Editing a Minibinder Against a HEPN Domain Protein

A phenylalanine in a loop marks this site on a HEPN domain-containing protein from Desulfobulbales, with helices bearing greasy and charged side chains nearby. The starting minibinder has 94 residues. Every structure and binding effect described here is inferred by computation, not observed in an experiment.

Target sequence: MNIVQIDNWQEYLRDGEQFLGTADRALIKRSEIFTPVILYNIACMGIEKLIMAFLMKHGDLAENHTMEDLAYALKKHINLSESFAEKLQFLDKFQEICDLDSYVTHPLTRDDAIKILAIGREVRNLLLPLLT

Starting binder sequence: MRRRRRSRASRAEREALRRELREALEDFGPEVVPDDPEERERFLAGVAGDDEALEALLRILRGMKRQYERSGNDPSAERADKIIELIEELIFAD

Modelled complex:
Amino acid sequence: MNIVQIDNWQEYLRDGEQFLGTADRALIKRSEIFTPVILYNIACMGIEKLIMAFLMKHGDLAENHTMEDLAYALKKHINLSESFAEKLQFLDKFQEICDLDSYVTHPLTRDDAIKILAIGREVRNLLLPLLT
Amino acid sequence: MRRRRRSRASRAEREALRRELREALEDFGPEVVPDDPEERERFLAGVAGDDEALEALLRILRGMKRQYERSGNDPSAERADKIIELIEELIFAD
Repeated sequence: MNIVQIDNWQEYLRDGEQFLGTADRALIKRSEIFTPVILYNIACMGIEKLIMAFLMKHGDLAENHTMEDLAYALKKHINLSESFAEKLQFLDKFQEICDLDSYVTHPLTRDDAIKILAIGREVRNLLLPLLT
Repeated sequence: MRRRRRSRASRAEREALRRELREALEDFGPEVVPDDPEERERFLAGVAGDDEALEALLRILRGMKRQYERSGNDPSAERADKIIELIEELIFAD
């Protein structure tokens, strides 16, 4: 049964769009203030909220909120290409790099932030038509 | 006690608010505030002096506060709320 979770999905959609839109604007206009690590964190929150909004609209949830788990849950409802699933999974690797102080060999760059936000736009382009 | 909504705040009062905002942000954590000392200083100084950066941060923190409340993380929701109040006071001080 999927009745309770559906009612909150619009709030998740609004929050996800706000996170991603804010990150896109900050990358373009305020990159000296909003560094790549900040933009990565905001983008991931936005992507998570959009995916959760979609799942909740279809009466589903993810067990965890890693990008791998979110992609797995999405695959139950839409035909997700392997390359798109790999992009989401790749976002999890940035989380590990940022969390591991002994293995930070690839600090997040502006080029990385651009790629991460491009993934966010791909998620939005995929899901927003299905949520509106 | 009178509450200020316009630019009657003195230079010293605005500086005190910026100091308080910096302290609250430093206590908030790495998902918003950089750990690297140079990046952190640039972030803290940059948001305090840029109304559009403050508004961007305000939107982010409001979303994060809702997320913390949904998950029952009241300590983090309270920290976000304090920063939100400080940013709102800075924006309306001008």

Edits always refer to the binder. Each variant is built on the current lead, the best design so far, and compared with it.

1. When L57R is introduced into the starting design, predicted binding is greatly weakened. Binder L57, in helix 3, only grazes target F34, and with arginine the complex cannot be placed reliably. A long, charged side chain probably suits this greasy spot poorly.

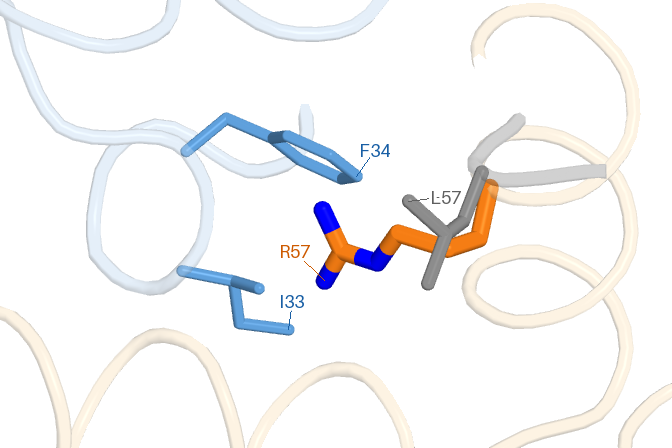
L57R laid onto the earlier pose near target I33 and F34, with the old side chain gray, the new one orange and target residues blue. Each close-up shows one of several predicted models, with close polar atoms joined by dashes; the text counts only contacts that most of the models share.

2. M64L leaves the binder's predicted affinity about the same, and is not kept. The helix 3 methionine lies against target F19 and M45, while the shorter leucine reaches only M45. With small contact shifts elsewhere, either hydrophobic residue appears adequate.

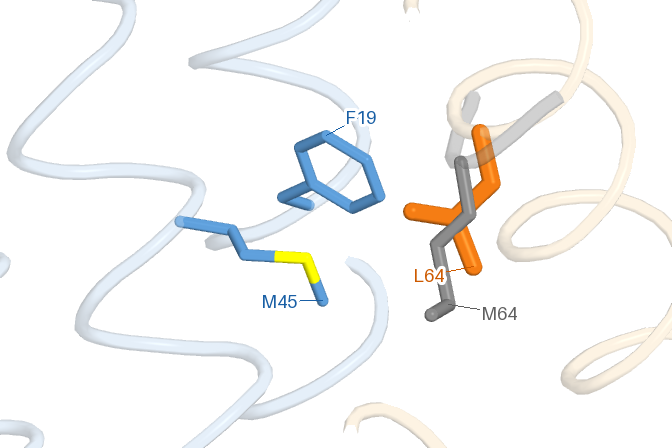
M64L beside target F19 and M45.

3. Against the target, V47T makes for a worse predicted binder. The helix 2 valine brushes target I33 and F34, whereas the threonine variant has no dependable placement. The side chains are similar in shape, so the likely problem is a hydroxyl in nonpolar surroundings.

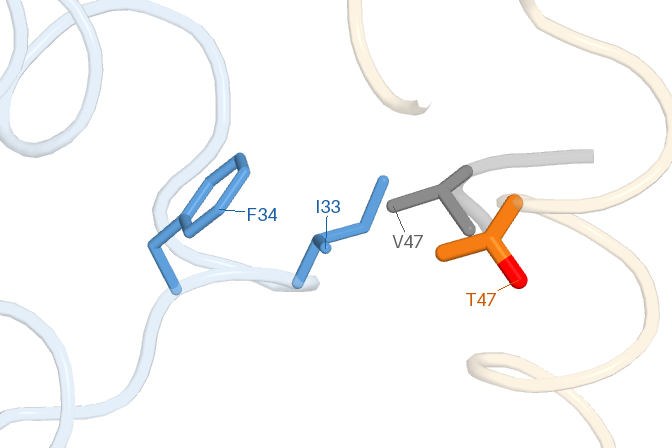
V47T near target I33 and F34.

4. When F43Y and G46V enter helix 2 together, predicted binding falls sharply. Binder F43 nestles against target I33, F34 and I38, and G46 just reaches I33. The variant's position on the target is uncertain. The added hydroxyl, the added bulk or both could be responsible.

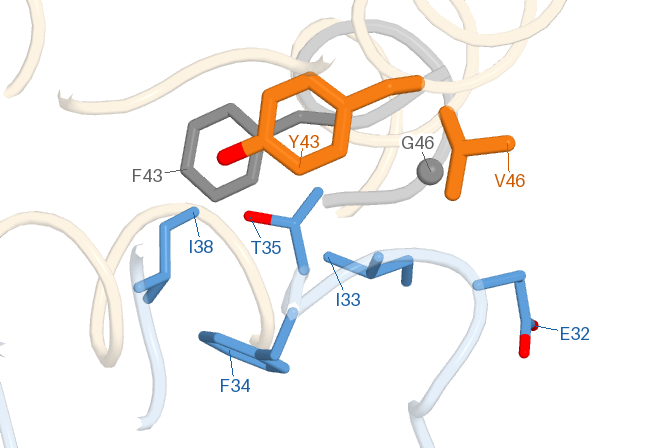
F43Y and G46V with target E32, I33, F34, T35 and I38.

5. D35K is predicted to make the binder hold the target better, and joins the current lead. This loop aspartate has no consistent partner, while lysine rests against target Y103. That contact fades in later models, so removing a negative charge near target D101 may matter more.

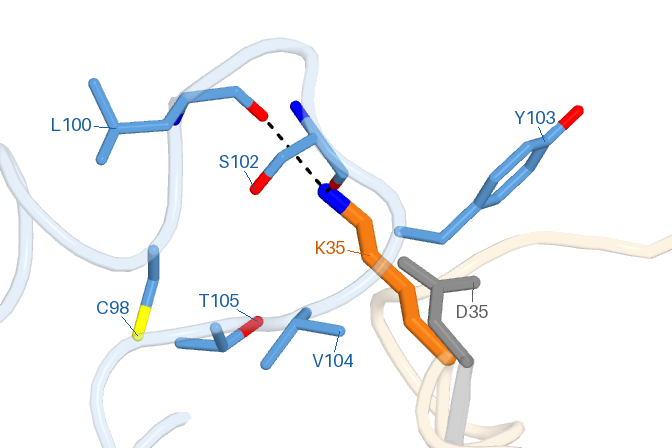
D35K near target C98, L100 and S102 through T105.

6. R59E makes for a better predicted binder and is carried forward. In helix 3, arginine touches target Q18 but sits near the likewise positive R25. Glutamate keeps the Q18 contact, adds a backbone hydrogen bond with it, hydrogen-bonds to target T22 and forms a salt bridge with R25. Binder R42 also gains a hydrogen bond to the backbone of target E32. Relief of charge repulsion plausibly contributes.

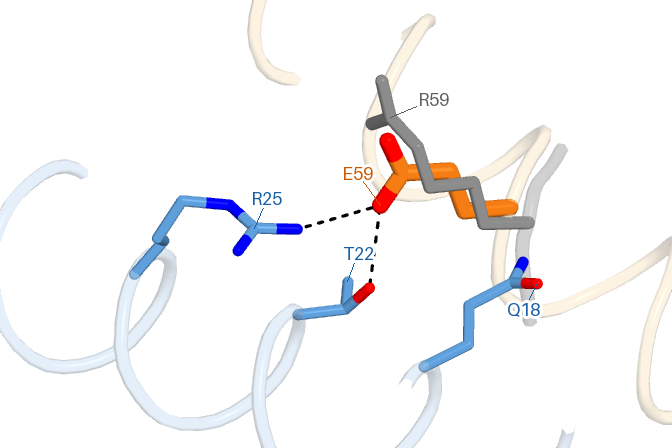
R59E with target Q18, T22 and R25.

7. When A53Y is introduced into the current lead, modelled binding is much weaker. The helix 3 alanine sits directly against target F34, and tyrosine leaves no trustworthy arrangement of the complex. There is probably too little room for a ring.

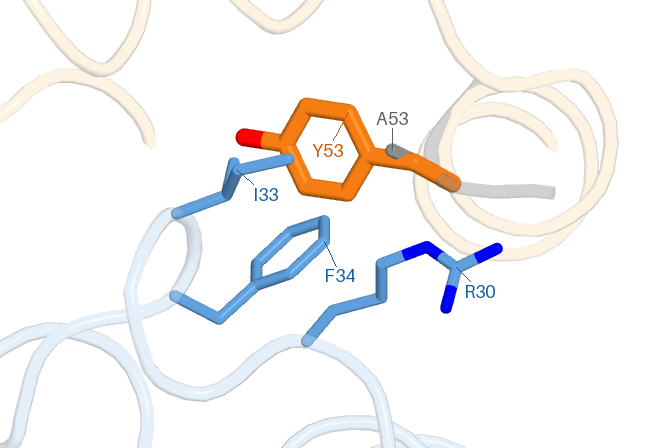
A53Y laid onto the earlier pose, near target R30, I33 and F34.

8. With I60Y, the binder is expected to bind far worse. The helix 3 isoleucine contacts target T22 and I42. Tyrosine keeps I42 but trades T22 for F19, and binder A53 loses target F34. The larger ring may disturb how the helix settles.

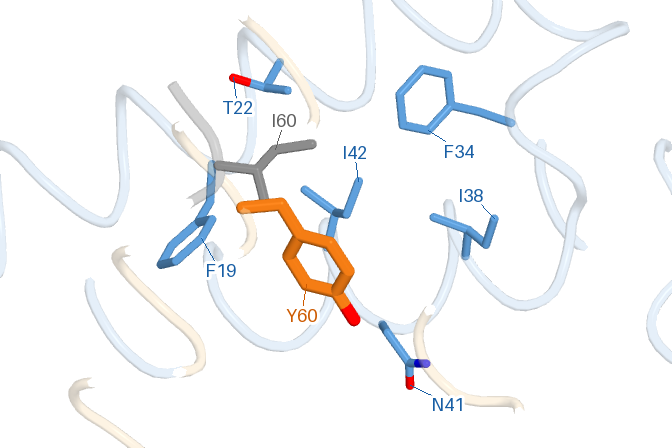
I60Y among target F19, T22, F34, I38, N41 and I42.

9. Against the target, R70F makes for a much worse predicted binder. This helix 3 arginine forms salt bridges with target E11 and D15 and leans on Y12. Phenylalanine keeps Y12 and reaches target M56, but cannot pair with the acids, which likely explains much of the loss. Binder R42 and A53 also lose their contacts.

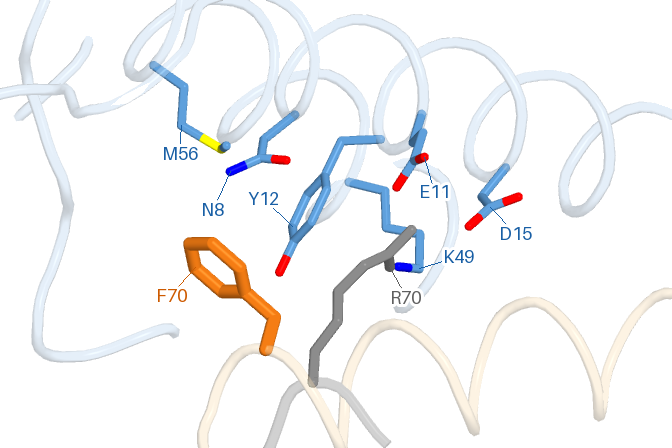
R70F with target N8, E11, Y12, D15, K49 and M56.

10. When K35R is introduced, predicted binding is essentially unchanged, so lysine stays. Here lysine only skims target C98 and D101, and arginine only C98. The tie fits a loose position where charge may count for more than shape.

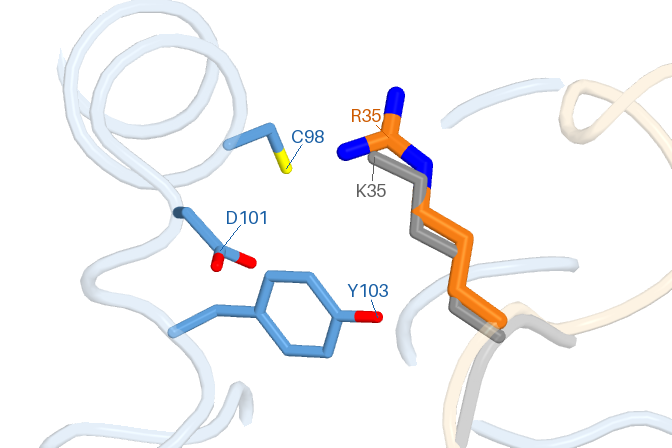
K35R near target C98, D101 and Y103.

11. E59D makes little difference to computed binding, and glutamate remains. The shorter aspartate keeps the interactions with target Q18 but loses the T22 hydrogen bond and R25 salt bridge. Those bonds therefore seem dispensable, and the earlier gain may owe more to replacing arginine with an acid.

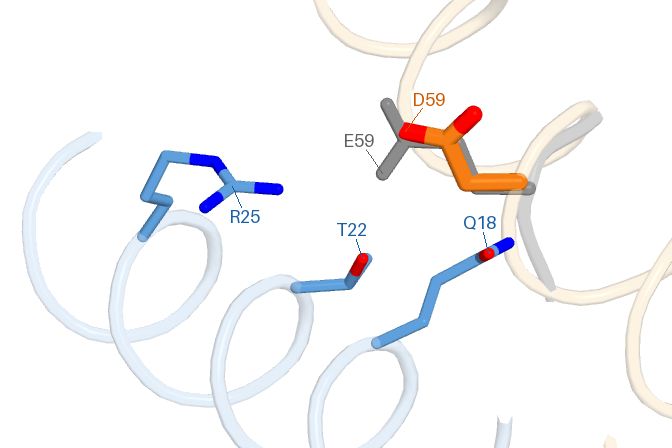
E59D with target Q18, T22 and R25.

12. Together, E31L and R70Y make for a worse predicted binder. Leucine at loop position 31 retains the backbone hydrogen bond to target N41 and adds packing there. Tyrosine at 70 touches target E11 and Y12 and hydrogen-bonds to E11, but the salt bridges vanish, as do hydrogen bonds from binder R42 and Q67. The edits cannot be separated, though losing R70 echoes variant 9.

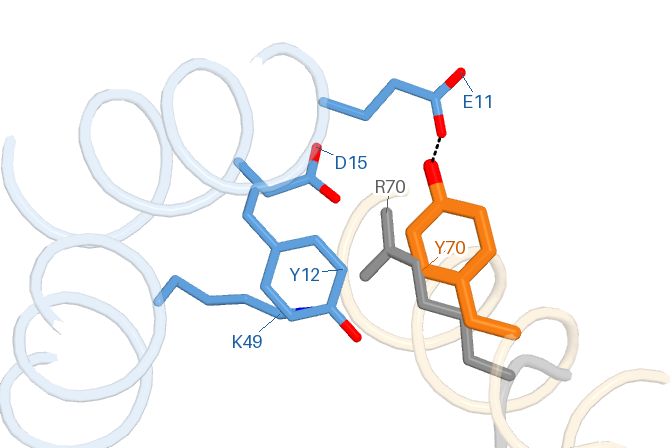
R70Y with target E11, Y12, D15 and K49.

13. When R19K and Q67D are introduced together, predicted binding improves, and both enter the current lead. Neither residue at 19, in helix 1, engages the target consistently. At 67, in helix 3, a hydrogen bond to target K49 becomes a salt bridge, although the aspartate also lies near negative target E48. Binder I60 gains target F34 too. The charge pair is a plausible cause, but neither edit is tested alone.

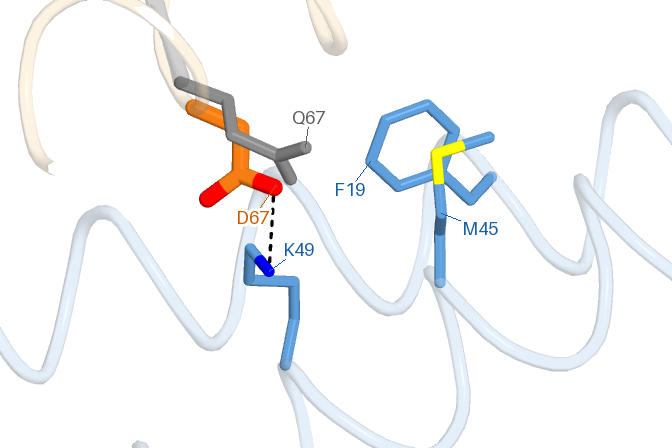
Q67D with target F19, M45 and K49.

14. With L44I, the binder is expected to bind about as well, and leucine is retained. Neither version of this helix 2 residue has a lasting target contact. Binder E39 and A53 lose theirs with target T35 and F34, at no evident cost.

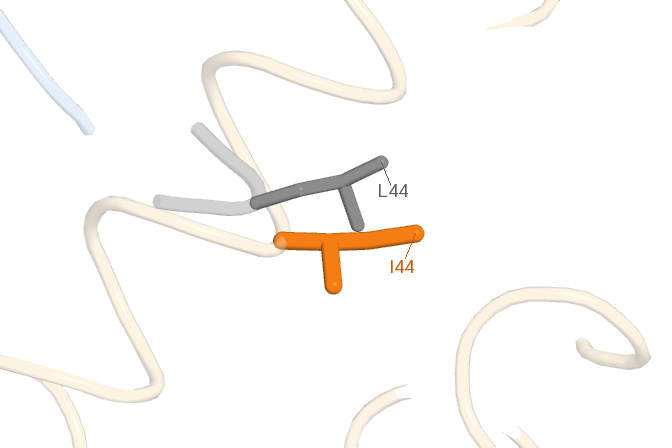
L44I, with no target residue close enough to draw.

15. Against the target, A56L makes for a better predicted binder and is adopted. Alanine in helix 3 reaches only target F34, while leucine also meets R25, A26 and R30. It appears to fill spare room between the ring and the nonpolar stems of the arginines. Binder E59 additionally settles against target T22.

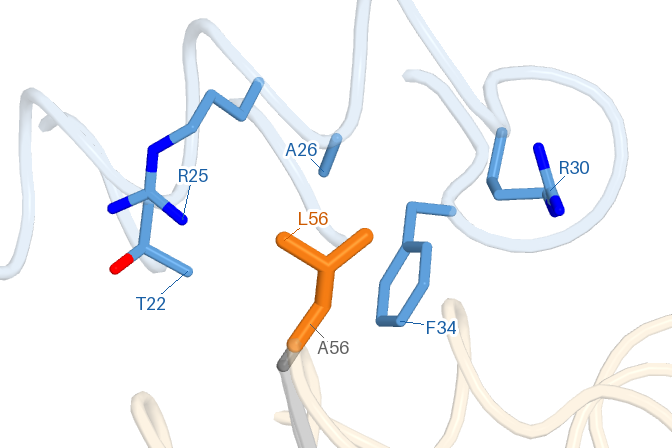
A56L among target T22, R25, A26, R30 and F34.

16. When I60V is introduced, modelled binding hardly moves, so isoleucine stays. Isoleucine now touches target T22, F34 and I42, and valine keeps only I42. Binder F43 loses target F34, while E39 gains a hydrogen bond to target T35. Position 60 seems to tolerate trimming better than enlargement to tyrosine.

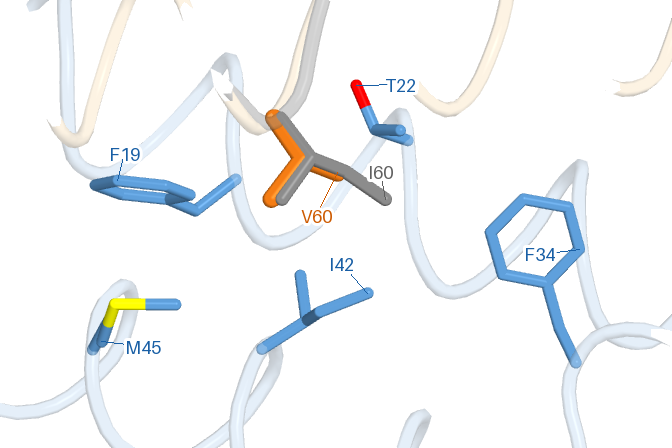
I60V among target F19, T22, F34, I42 and M45.

17. E52D leaves the binder's expected affinity about level, and is not kept. The helix 3 glutamate forms salt bridges with target K29 and R30, whereas aspartate reaches only R30. Pairing with R30 may be enough.

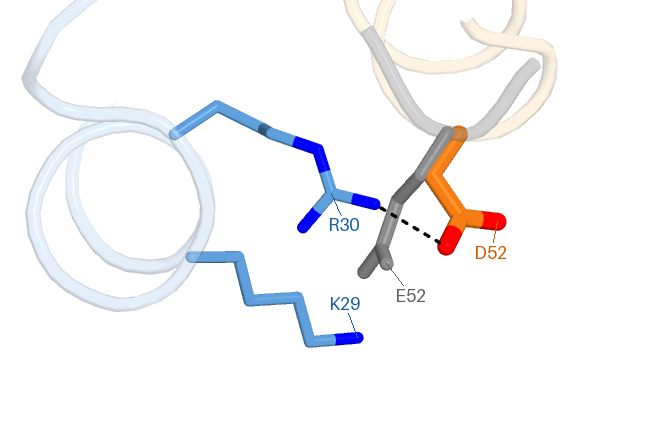
E52D beside target K29 and R30.

18. Together, K35H and G63F make for a far worse predicted binder. Lysine at 35 has no stable partner here, and histidine scarcely reaches target D101. In helix 3, glycine grazes target F19, while phenylalanine presses against Q18 and F19. Binder D50 also ends up near negative target E32. Crowding at 63 or reduced charge at 35 could be responsible.

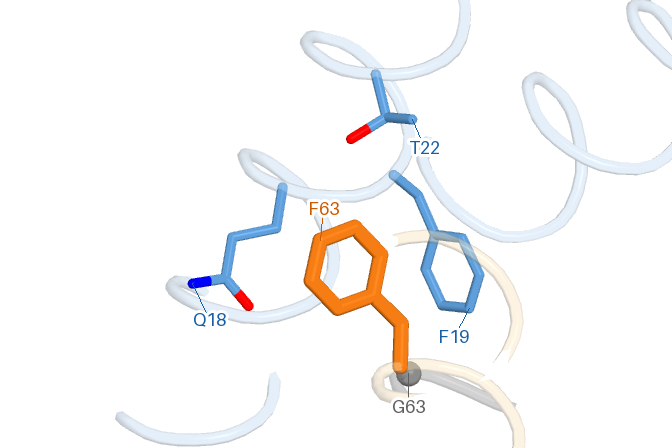
G63F with target Q18, F19 and T22.

19. When L57W is introduced, predicted binding weakens. Leucine lightly touches target F34, and tryptophan lies against F34 and I38. Although binder A53 gains target I33, binder F43 loses I33 and F34, and L56 loses target R25. The big ring seems to displace its neighbors' packing.

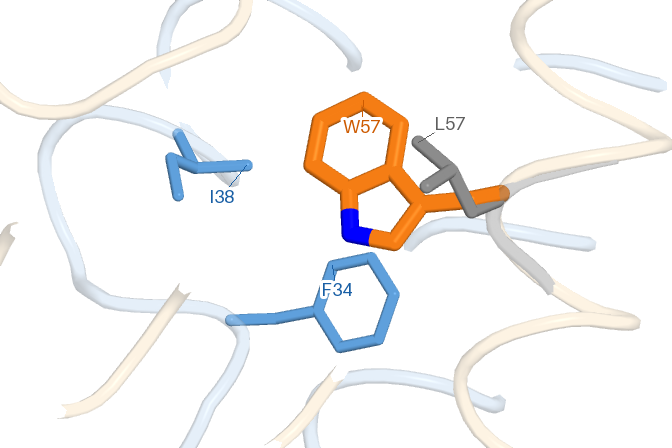
L57W beside target F34 and I38.

The best design overall is variant 15, carrying R19K, D35K, A56L, R59E and Q67D. It is predicted to bind far better than the start, with a confidently modelled interface.

Final binder sequence: MRRRRRSRASRAEREALRKELREALEDFGPEVVPKDPEERERFLAGVAGDDEALELLLEILRGMKRDYERSGNDPSAERADKIIELIEELIFAD

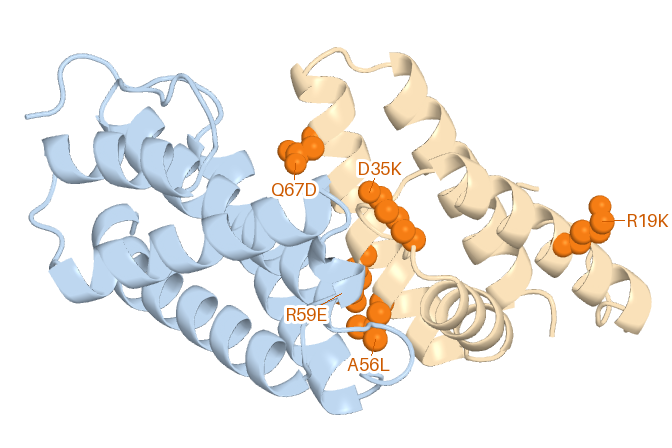
The final complex, with the target pale blue, the binder pale orange and side chains that differ from the start as orange spheres.

The predictions favor a closely fitted nonpolar patch around target F34 and its neighbors I33, I38 and I42. On the binder, that means phenylalanine at 43, valine at 47, a small residue at 53, leucine at 56 and 57, and isoleucine or valine at 60. Methionine or leucine at 64 covers target M45.

Around that patch, the models favor complementary charges: binder R70 for target E11 and D15, and acids at binder 50 and 52 for target R30, at 59 near target R25 and, less certainly, at 67 for target K49. Lysine or arginine suits binder position 35.

The predictions argue against large rings at binder 53, 57 and 60, threonine at 47, arginine at 57 or 59, and trading R70 for an aromatic residue. Added bulk at 46 and 63 is suspect, though tested only alongside other edits.